Side-chain substitutions in a minibinder against a bacterial DUF465 protein

The surface that this binder covered in the models, on a bacterial DUF465 domain-containing protein, consisted of a short loop and the helix that follows it. Arginines and lysines lay along it, interspersed with leucines and a few acidic side chains.

Target sequence: MDDEEAEREALERQLAELRAAHRALDARIARLEAEGVVDRLELQRLKKQKLALRDRIALLERYRLPDIIA

The binder was an 86-residue miniprotein that faced the target mainly with its first and third helices.

Starting binder sequence: SIYSAEEVMQVLKEDRELAASYVFRAKLGGKIKEAEALEKKFKEAADRAEKRIIEEGKANGQLFTSDQGAKILDELLNIIEEIDEL

Predicted structure:
Amino acid sequence: MDDEEAEREALERQLAELRAAHRALDARIARLEAEGVVDRLELQRLKKQKLALRDRIALLERYRLPDIIA
Amino acid sequence: SIYSAEEVMQVLKEDRELAASYVFRAKLGGKIKEAEALEKKFKEAADRAEKRIIEEGKANGQLFTSDQGAKILDELLNIIEEIDEL
Repeated sequence: MDDEEAEREALERQLAELRAAHRALDARIARLEAEGVVDRLELQRLKKQKLALRDRIALLERYRLPDIIA
Repeated sequence: SIYSAEEVMQVLKEDRELAASYVFRAKLGGKIKEAEALEKKFKEAADRAEKRIIEEGKANGQLFTSDQGAKILDELLNIIEEIDEL
């Protein structure tokens, strides 16, 4: 495996990890809302973390396909 | 859950930082006038929230339920989402 392929695979693993974290956070927020007994301040904090995670995913997606995106 | 006034104030500080970050990105994306309007809206709401934390803290022994804290800060999350959508 050459250095360029290793770097691309590492980026794809990181992106996969971030997408999984985003799905898990989204599911946790939905579960907390459905249960009806929720720490509302914590729920607000989790929603902000989800926004930040979406931003990180979008940034990495730009680096993955720069010629296509640009 | 029970939060100190200091802990609620820390969440407010985090909201100010996040809003400033999103305002900056919206301006870089060319939405300057819209971002400035939402920045002003956010600042006014954050100033009101800060005063509420101080005043309600005096009345409640500096201890807030999560519901009380969330009610004070709810408008700020909504405005941050508006900035994000620009």

Every structure and binding outcome described here came from computational prediction, and none was measured. Each round made one substitution in the current lead, meaning the best design up to that point.

In round 1, changing the binder's Lys71 to Asp yielded a design predicted to grip the target far more firmly than the starting one. The lysine, on the third helix, had only grazed target Arg40, whereas the aspartate formed a salt bridge with it. Replacing a like charge with an opposite one probably helped, as may new hydrogen bonds from binder Ser66 to target Asp39 and the backbone of Leu41. This variant became the current lead.

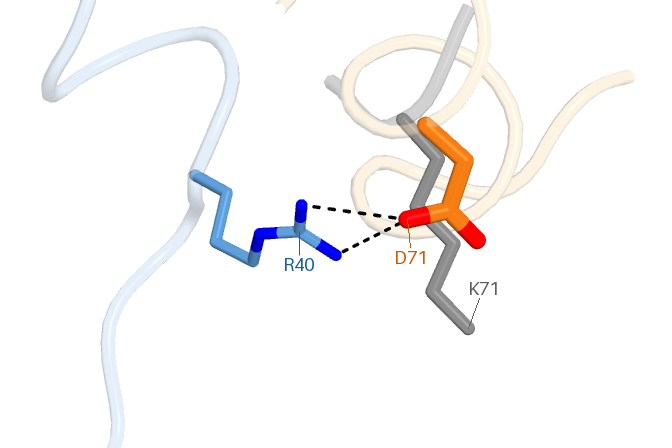
Lys71 to Asp beside target Arg40, with the old side chain in gray, the new one in orange and the target in blue. Dashes in these pictures mark polar contacts in a single prediction; some don't hold up in repeat predictions, and the text doesn't count them.

In round 2, Leu73 to Met was predicted to disfavor binding strongly. Either side chain at this third-helix position made only glancing contact with target Leu41 and Gln44, and the first helix actually gained contacts. The contacts did not explain the loss, and leucine stayed.

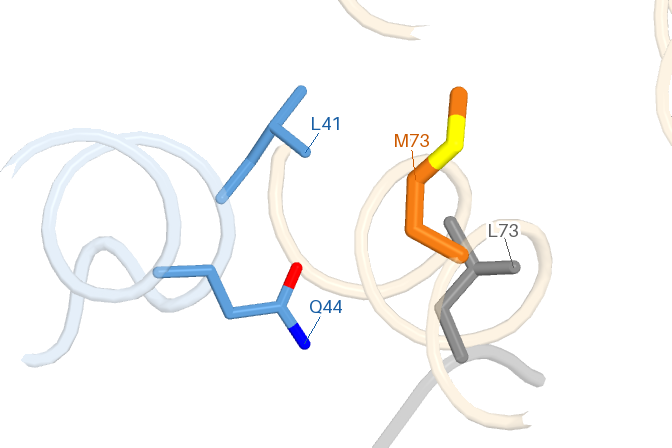
Leu73 to Met, with target Leu41 and Gln44.

The Asp71 to Pro variant of round 3 was a weaker predicted binder than the current lead. Proline made no lasting contact, and target Arg40 lost its salt bridges to both Asp71 and Asp67 of the binder. Proline also lacks the backbone amide hydrogen used in helical hydrogen bonds, so it may have disturbed the third helix.

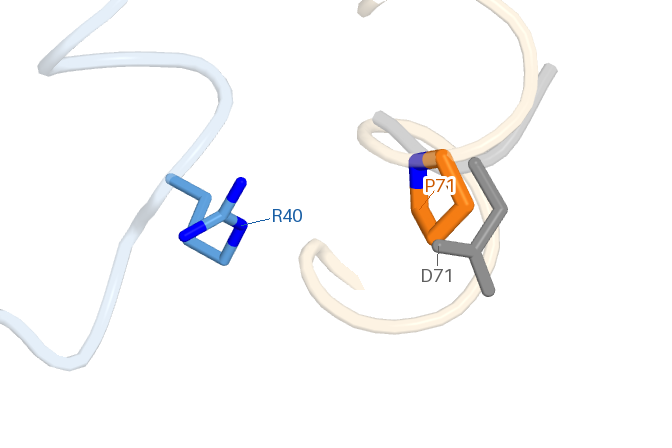
Asp71 to Pro, with target Arg40.

When Leu77 to Asp was introduced in round 4, the modelled complex was weaker. The third-helix leucine had rested against target Gln44 and Lys48. Aspartate kept both contacts and added a salt bridge to Lys48, but binder Asp74 lost its links to target Arg40 and Gln44. A new salt bridge may not repay the cost of stripping water from a charge and unsettling its neighbors.

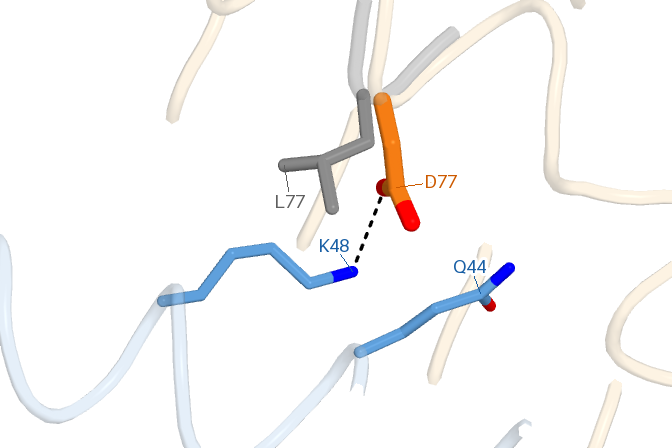
Leu77 to Asp, with target Gln44 and Lys48.

In round 5, Asp67 to Gln gave a binder expected to hold the target less firmly than the current lead. The aspartate, on the third helix, had formed a salt bridge with target Arg40, which the neutral glutamine hardly reached. That was the only visible change, though one variant could not establish it as the cause.

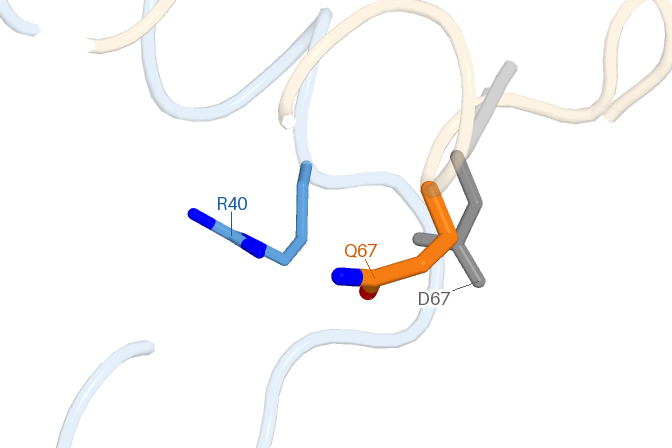
Asp67 to Gln, with target Arg40.

Applied to the current lead in round 6, Asp67 to Thr was about neutral for predicted binding. Threonine also gave up the bridge to target Arg40, and binder Ser66 lost hydrogen bonds to target Asp39 and Leu41. Losing the charge was therefore not always costly, and the contacts left unclear why threonine fared better than glutamine. Asp67 was retained.

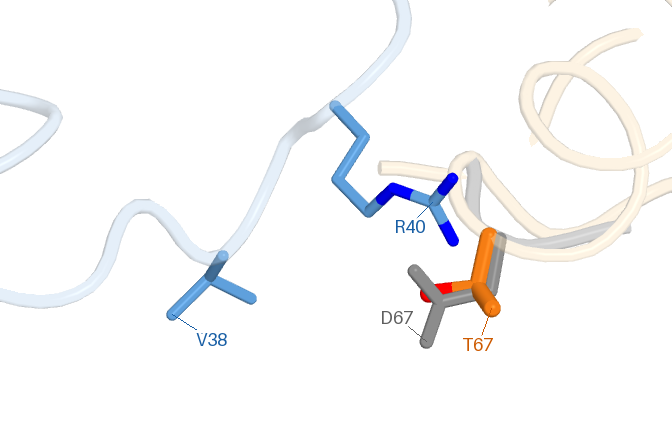
Asp67 to Thr, with target Val38 and Arg40.

The Tyr22 to Val variant in round 7 was computed to be a weaker binder than the current lead. From the first helix, tyrosine had lain against target Asp55 and hydrogen-bonded to it. Valine only brushed target Leu51 and Asp55, which suggested that it was too short to fill the space.

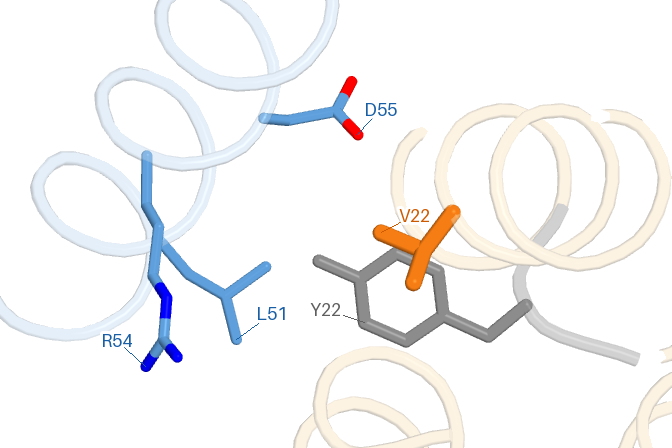
Tyr22 to Val, with target Leu51, Arg54 and Asp55.

With Ile80 to Leu in round 8, the predicted complex was tighter. The third-helix isoleucine had made no consistent contact, while leucine, which branches farther from the backbone, lightly touched target Lys48 and Leu51. Binder Leu18 also settled against target Leu51 and Ala52, and binder Asp15 against Lys48. Better packing seemed to outweigh the polar contacts lost by binder Tyr22 and Asp74. Leu80 joined Asp71 in the current lead.

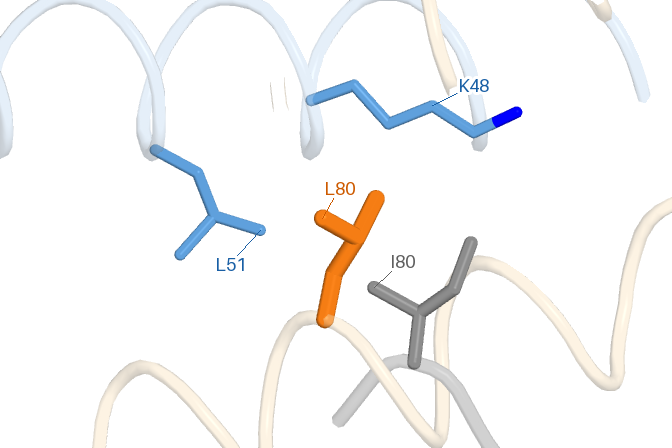
Ile80 to Leu, with target Lys48 and Leu51.

In round 9, Ser21 to Asn produced a binder with a far looser predicted grip than the current lead. The first-helix serine had hydrogen-bonded to target Asp55. Asparagine lost that bond, and binder Leu28 came away from target Arg62. Both side chains are polar, so the smaller size and geometry of serine probably mattered.

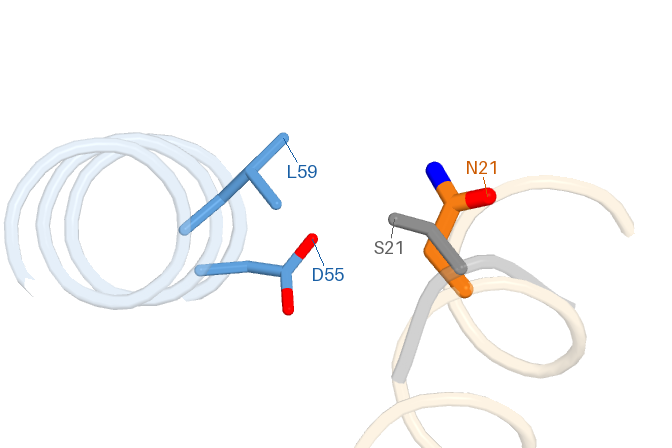
Ser21 to Asn, with target Asp55 and Leu59.

In round 10, Asp67 to Tyr strongly disfavored binding in the model. Tyrosine traded the salt bridge for packing against target Arg40 and a hydrogen bond to the backbone of target Val37. Farther away, binder Leu18 left target Leu51 and Ala52, and binder Ser21 lost its bond to Asp55. Since neutral threonine had been tolerated, the likelier problem was a bulky ring shifting the binder.

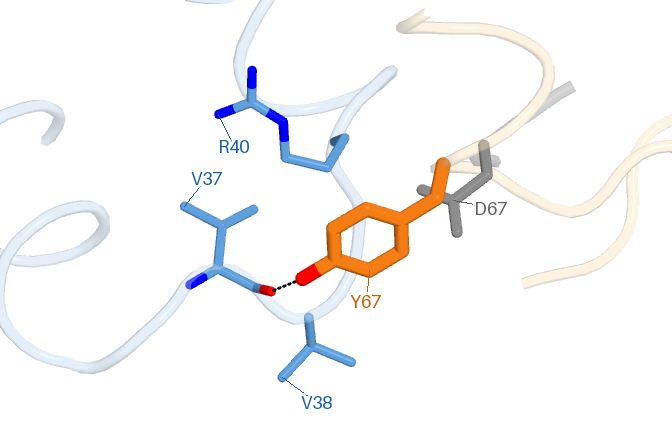
Asp67 to Tyr, with target Val37, Val38 and Arg40.

The Val11 to Asp variant of round 11 was a stronger predicted binder than the current lead. Valine, on the first helix, had leaned on target Arg45. Aspartate preserved that contact and added a salt bridge, apparently a better match for the positive side chain. Asp11 was carried forward with Asp71 and Leu80.

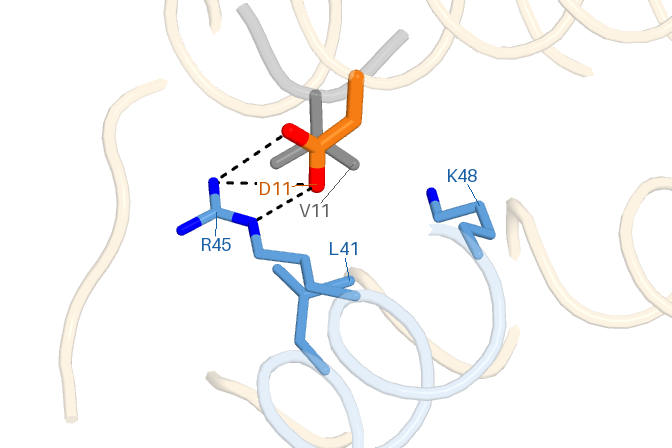
Val11 to Asp, with target Leu41, Arg45 and Lys48.

When round 12 introduced Asp84 to Asn, the computed complex was weaker. This third-helix aspartate had touched target Leu51 and formed a salt bridge with Arg54. Asparagine still touched Leu51 but offered Arg54 only a hydrogen bond. The two side chains are nearly the same size, which pointed to charge as the cause, although binder Asp11 and Leu18 also lost packing.

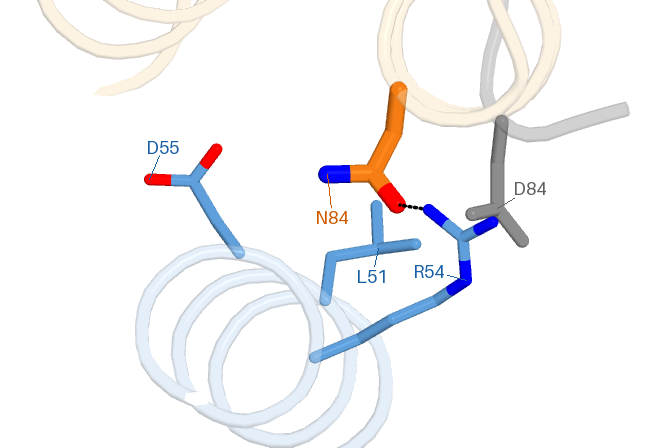
Asp84 to Asn, with target Leu51, Arg54 and Asp55.

In round 13, Ser1 to Gly yielded a binder predicted to hold on about as firmly as the current lead. The serine, in the loop at the binder's amino terminus, had hydrogen-bonded to target Asp39. Glycine did so through its backbone, which may have made the side chain dispensable. The current lead kept serine.

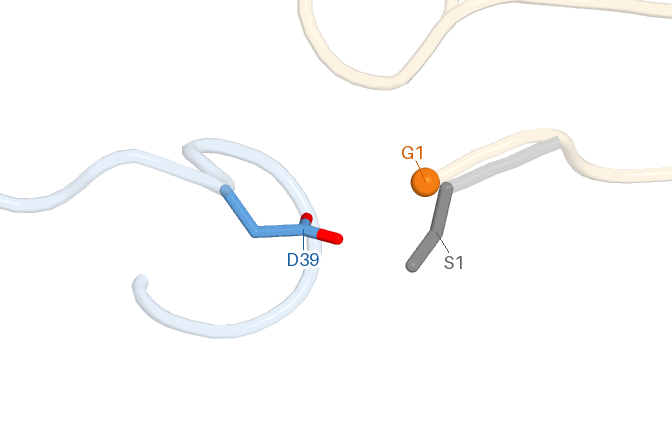
Ser1 to Gly, with target Asp39.

In round 14, Ser66 to Tyr worked heavily against predicted binding. The third-helix serine had nestled against target Asp39, hydrogen-bonding to it and to the backbone of Arg40 and Leu41. Tyrosine merely lay against Leu41, and binder Ser1 and Tyr3 lost their own bonds to Asp39. The ring was probably too large for this close fit.

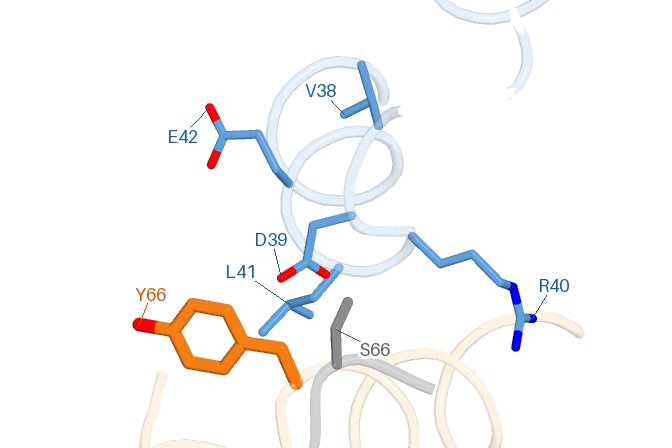
Ser66 to Tyr, with target Val38, Asp39, Arg40, Leu41 and Glu42.

The Arg25 to Glu variant of round 15 was modelled as a far weaker binder than the current lead. From the first helix, arginine had formed a salt bridge with target Asp55 and stretched across Ala58 and Leu59. Glutamate lost those contacts and put a negative charge beside Asp55, where repulsion was likely.

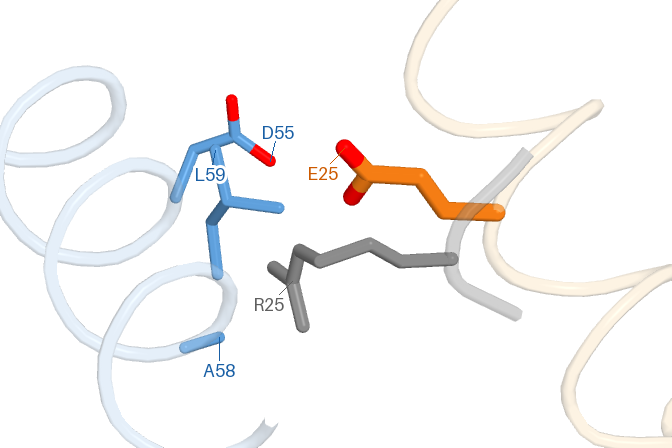
Arg25 to Glu, with target Asp55, Ala58 and Leu59.

With Arg25 to Gly in round 16, the predicted complex was again far weaker. Glycine had no side chain to reach target Asp55, Ala58 or Leu59. It brought no repelling charge either, so the arginine's own contacts appeared important, though glycine may also have loosened the helix.

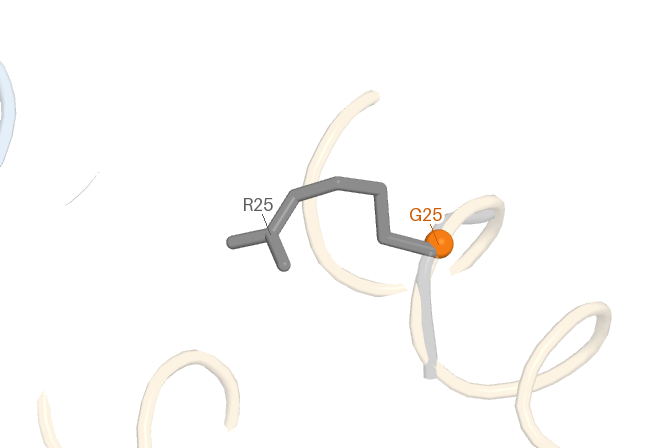
Arg25 to Gly, with the old binder laid onto the new pose and no target residue near enough to draw.

Round 17 repeated Asp67 to Gln, now alongside Leu80 and Asp11, and gave a binder expected to grip about as firmly as the current lead. The salt bridge to target Arg40 disappeared as in round 5. Contacts gained since then may have cushioned the loss, a reminder that a substitution's effect can depend on the surrounding design. Asp67 stayed.

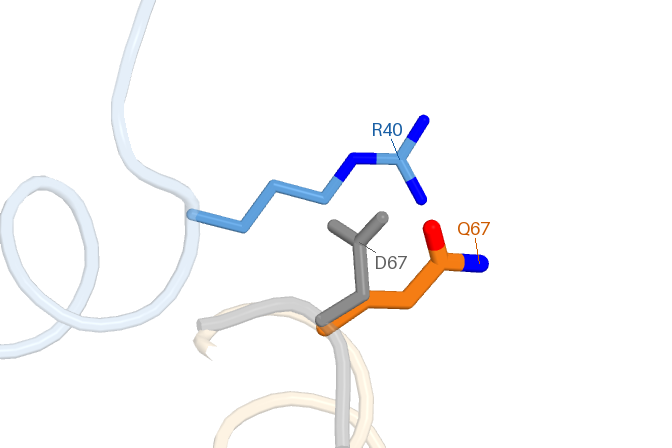
Asp67 to Gln, with target Arg40.

In round 18, Tyr22 to Met left predicted binding about the same. Methionine gave up the tyrosine's packing against target Leu51 and its hydrogen bond to that residue's backbone, but still rested on target Asp55. Set beside the valine result, this suggested that reach mattered more than the ring or hydroxyl. Tyrosine was kept.

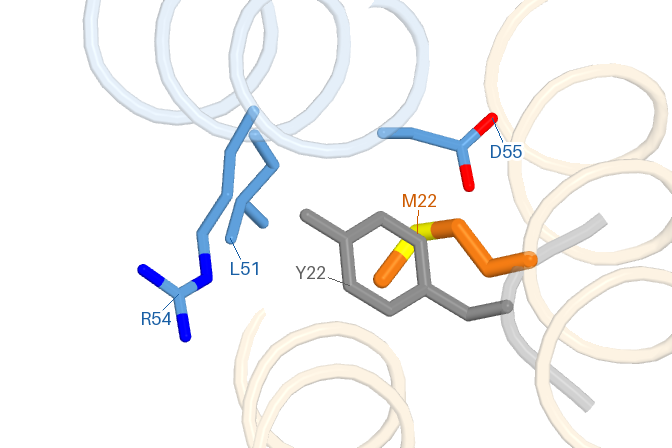
Tyr22 to Met, with target Leu51, Arg54 and Asp55.

The Ser66 to Phe variant of round 19 was a weaker predicted binder than the current lead. Phenylalanine lay against target Val38, Asp39 and Arg40 but could make none of the serine's hydrogen bonds. The loss was smaller than with tyrosine, perhaps because binder Ser1 and Tyr3 kept their contacts.

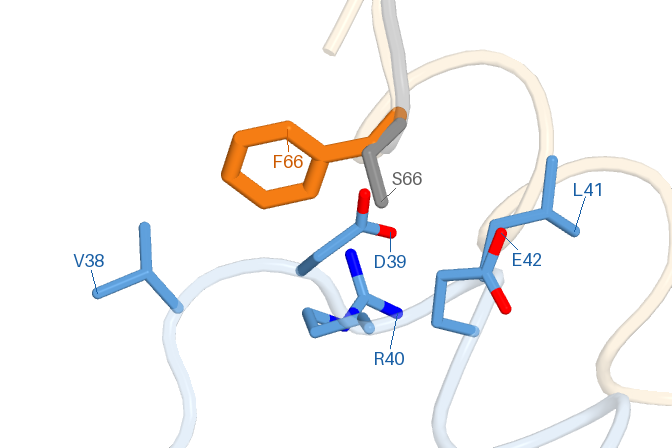
Ser66 to Phe, with target Val38, Asp39, Arg40, Leu41 and Glu42.

The best design overall was the one from round 11, combining Lys71 to Asp, Ile80 to Leu and Val11 to Asp. It was predicted to bind far better than the starting design, and its interface was modelled with confidence.

Final binder sequence: SIYSAEEVMQDLKEDRELAASYVFRAKLGGKIKEAEALEKKFKEAADRAEKRIIEEGKANGQLFTSDQGADILDELLNILEEIDEL

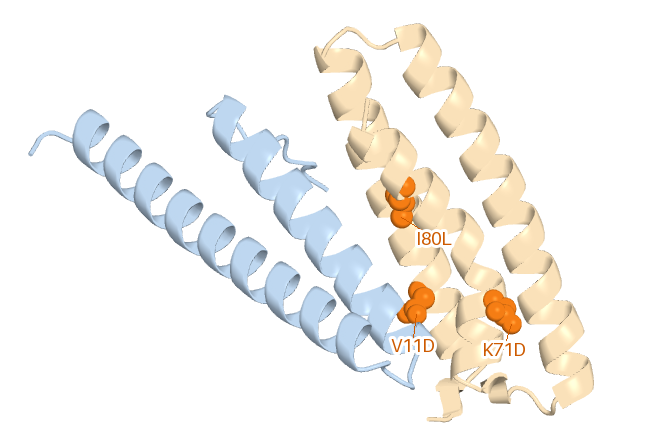
The whole final complex, with the target in pale blue, the binder in pale orange and the side chains that differ from the start as orange spheres.

Taken together, the predictions favored acidic side chains opposite the target's arginines: binder Asp71 for Arg40, Asp11 for Arg45 and Asp84 for Arg54. Around target Asp55, they favored an arginine at binder position 25, a small hydrogen-bonding serine at 21 and a long side chain, tyrosine or methionine, at 22. Serine at 66 suited the close fit against target Asp39, and leucine was preferred to the alternatives compared at 73, 77 and 80. Binder position 1 accepted glycine, and 67 accepted threonine or, in the later design, glutamine. The choices to avoid, by these predictions, were aromatic rings at 66 or 67, proline or lysine at 71, glutamate or glycine at 25, and aspartate at 77, even though it gained a salt bridge there.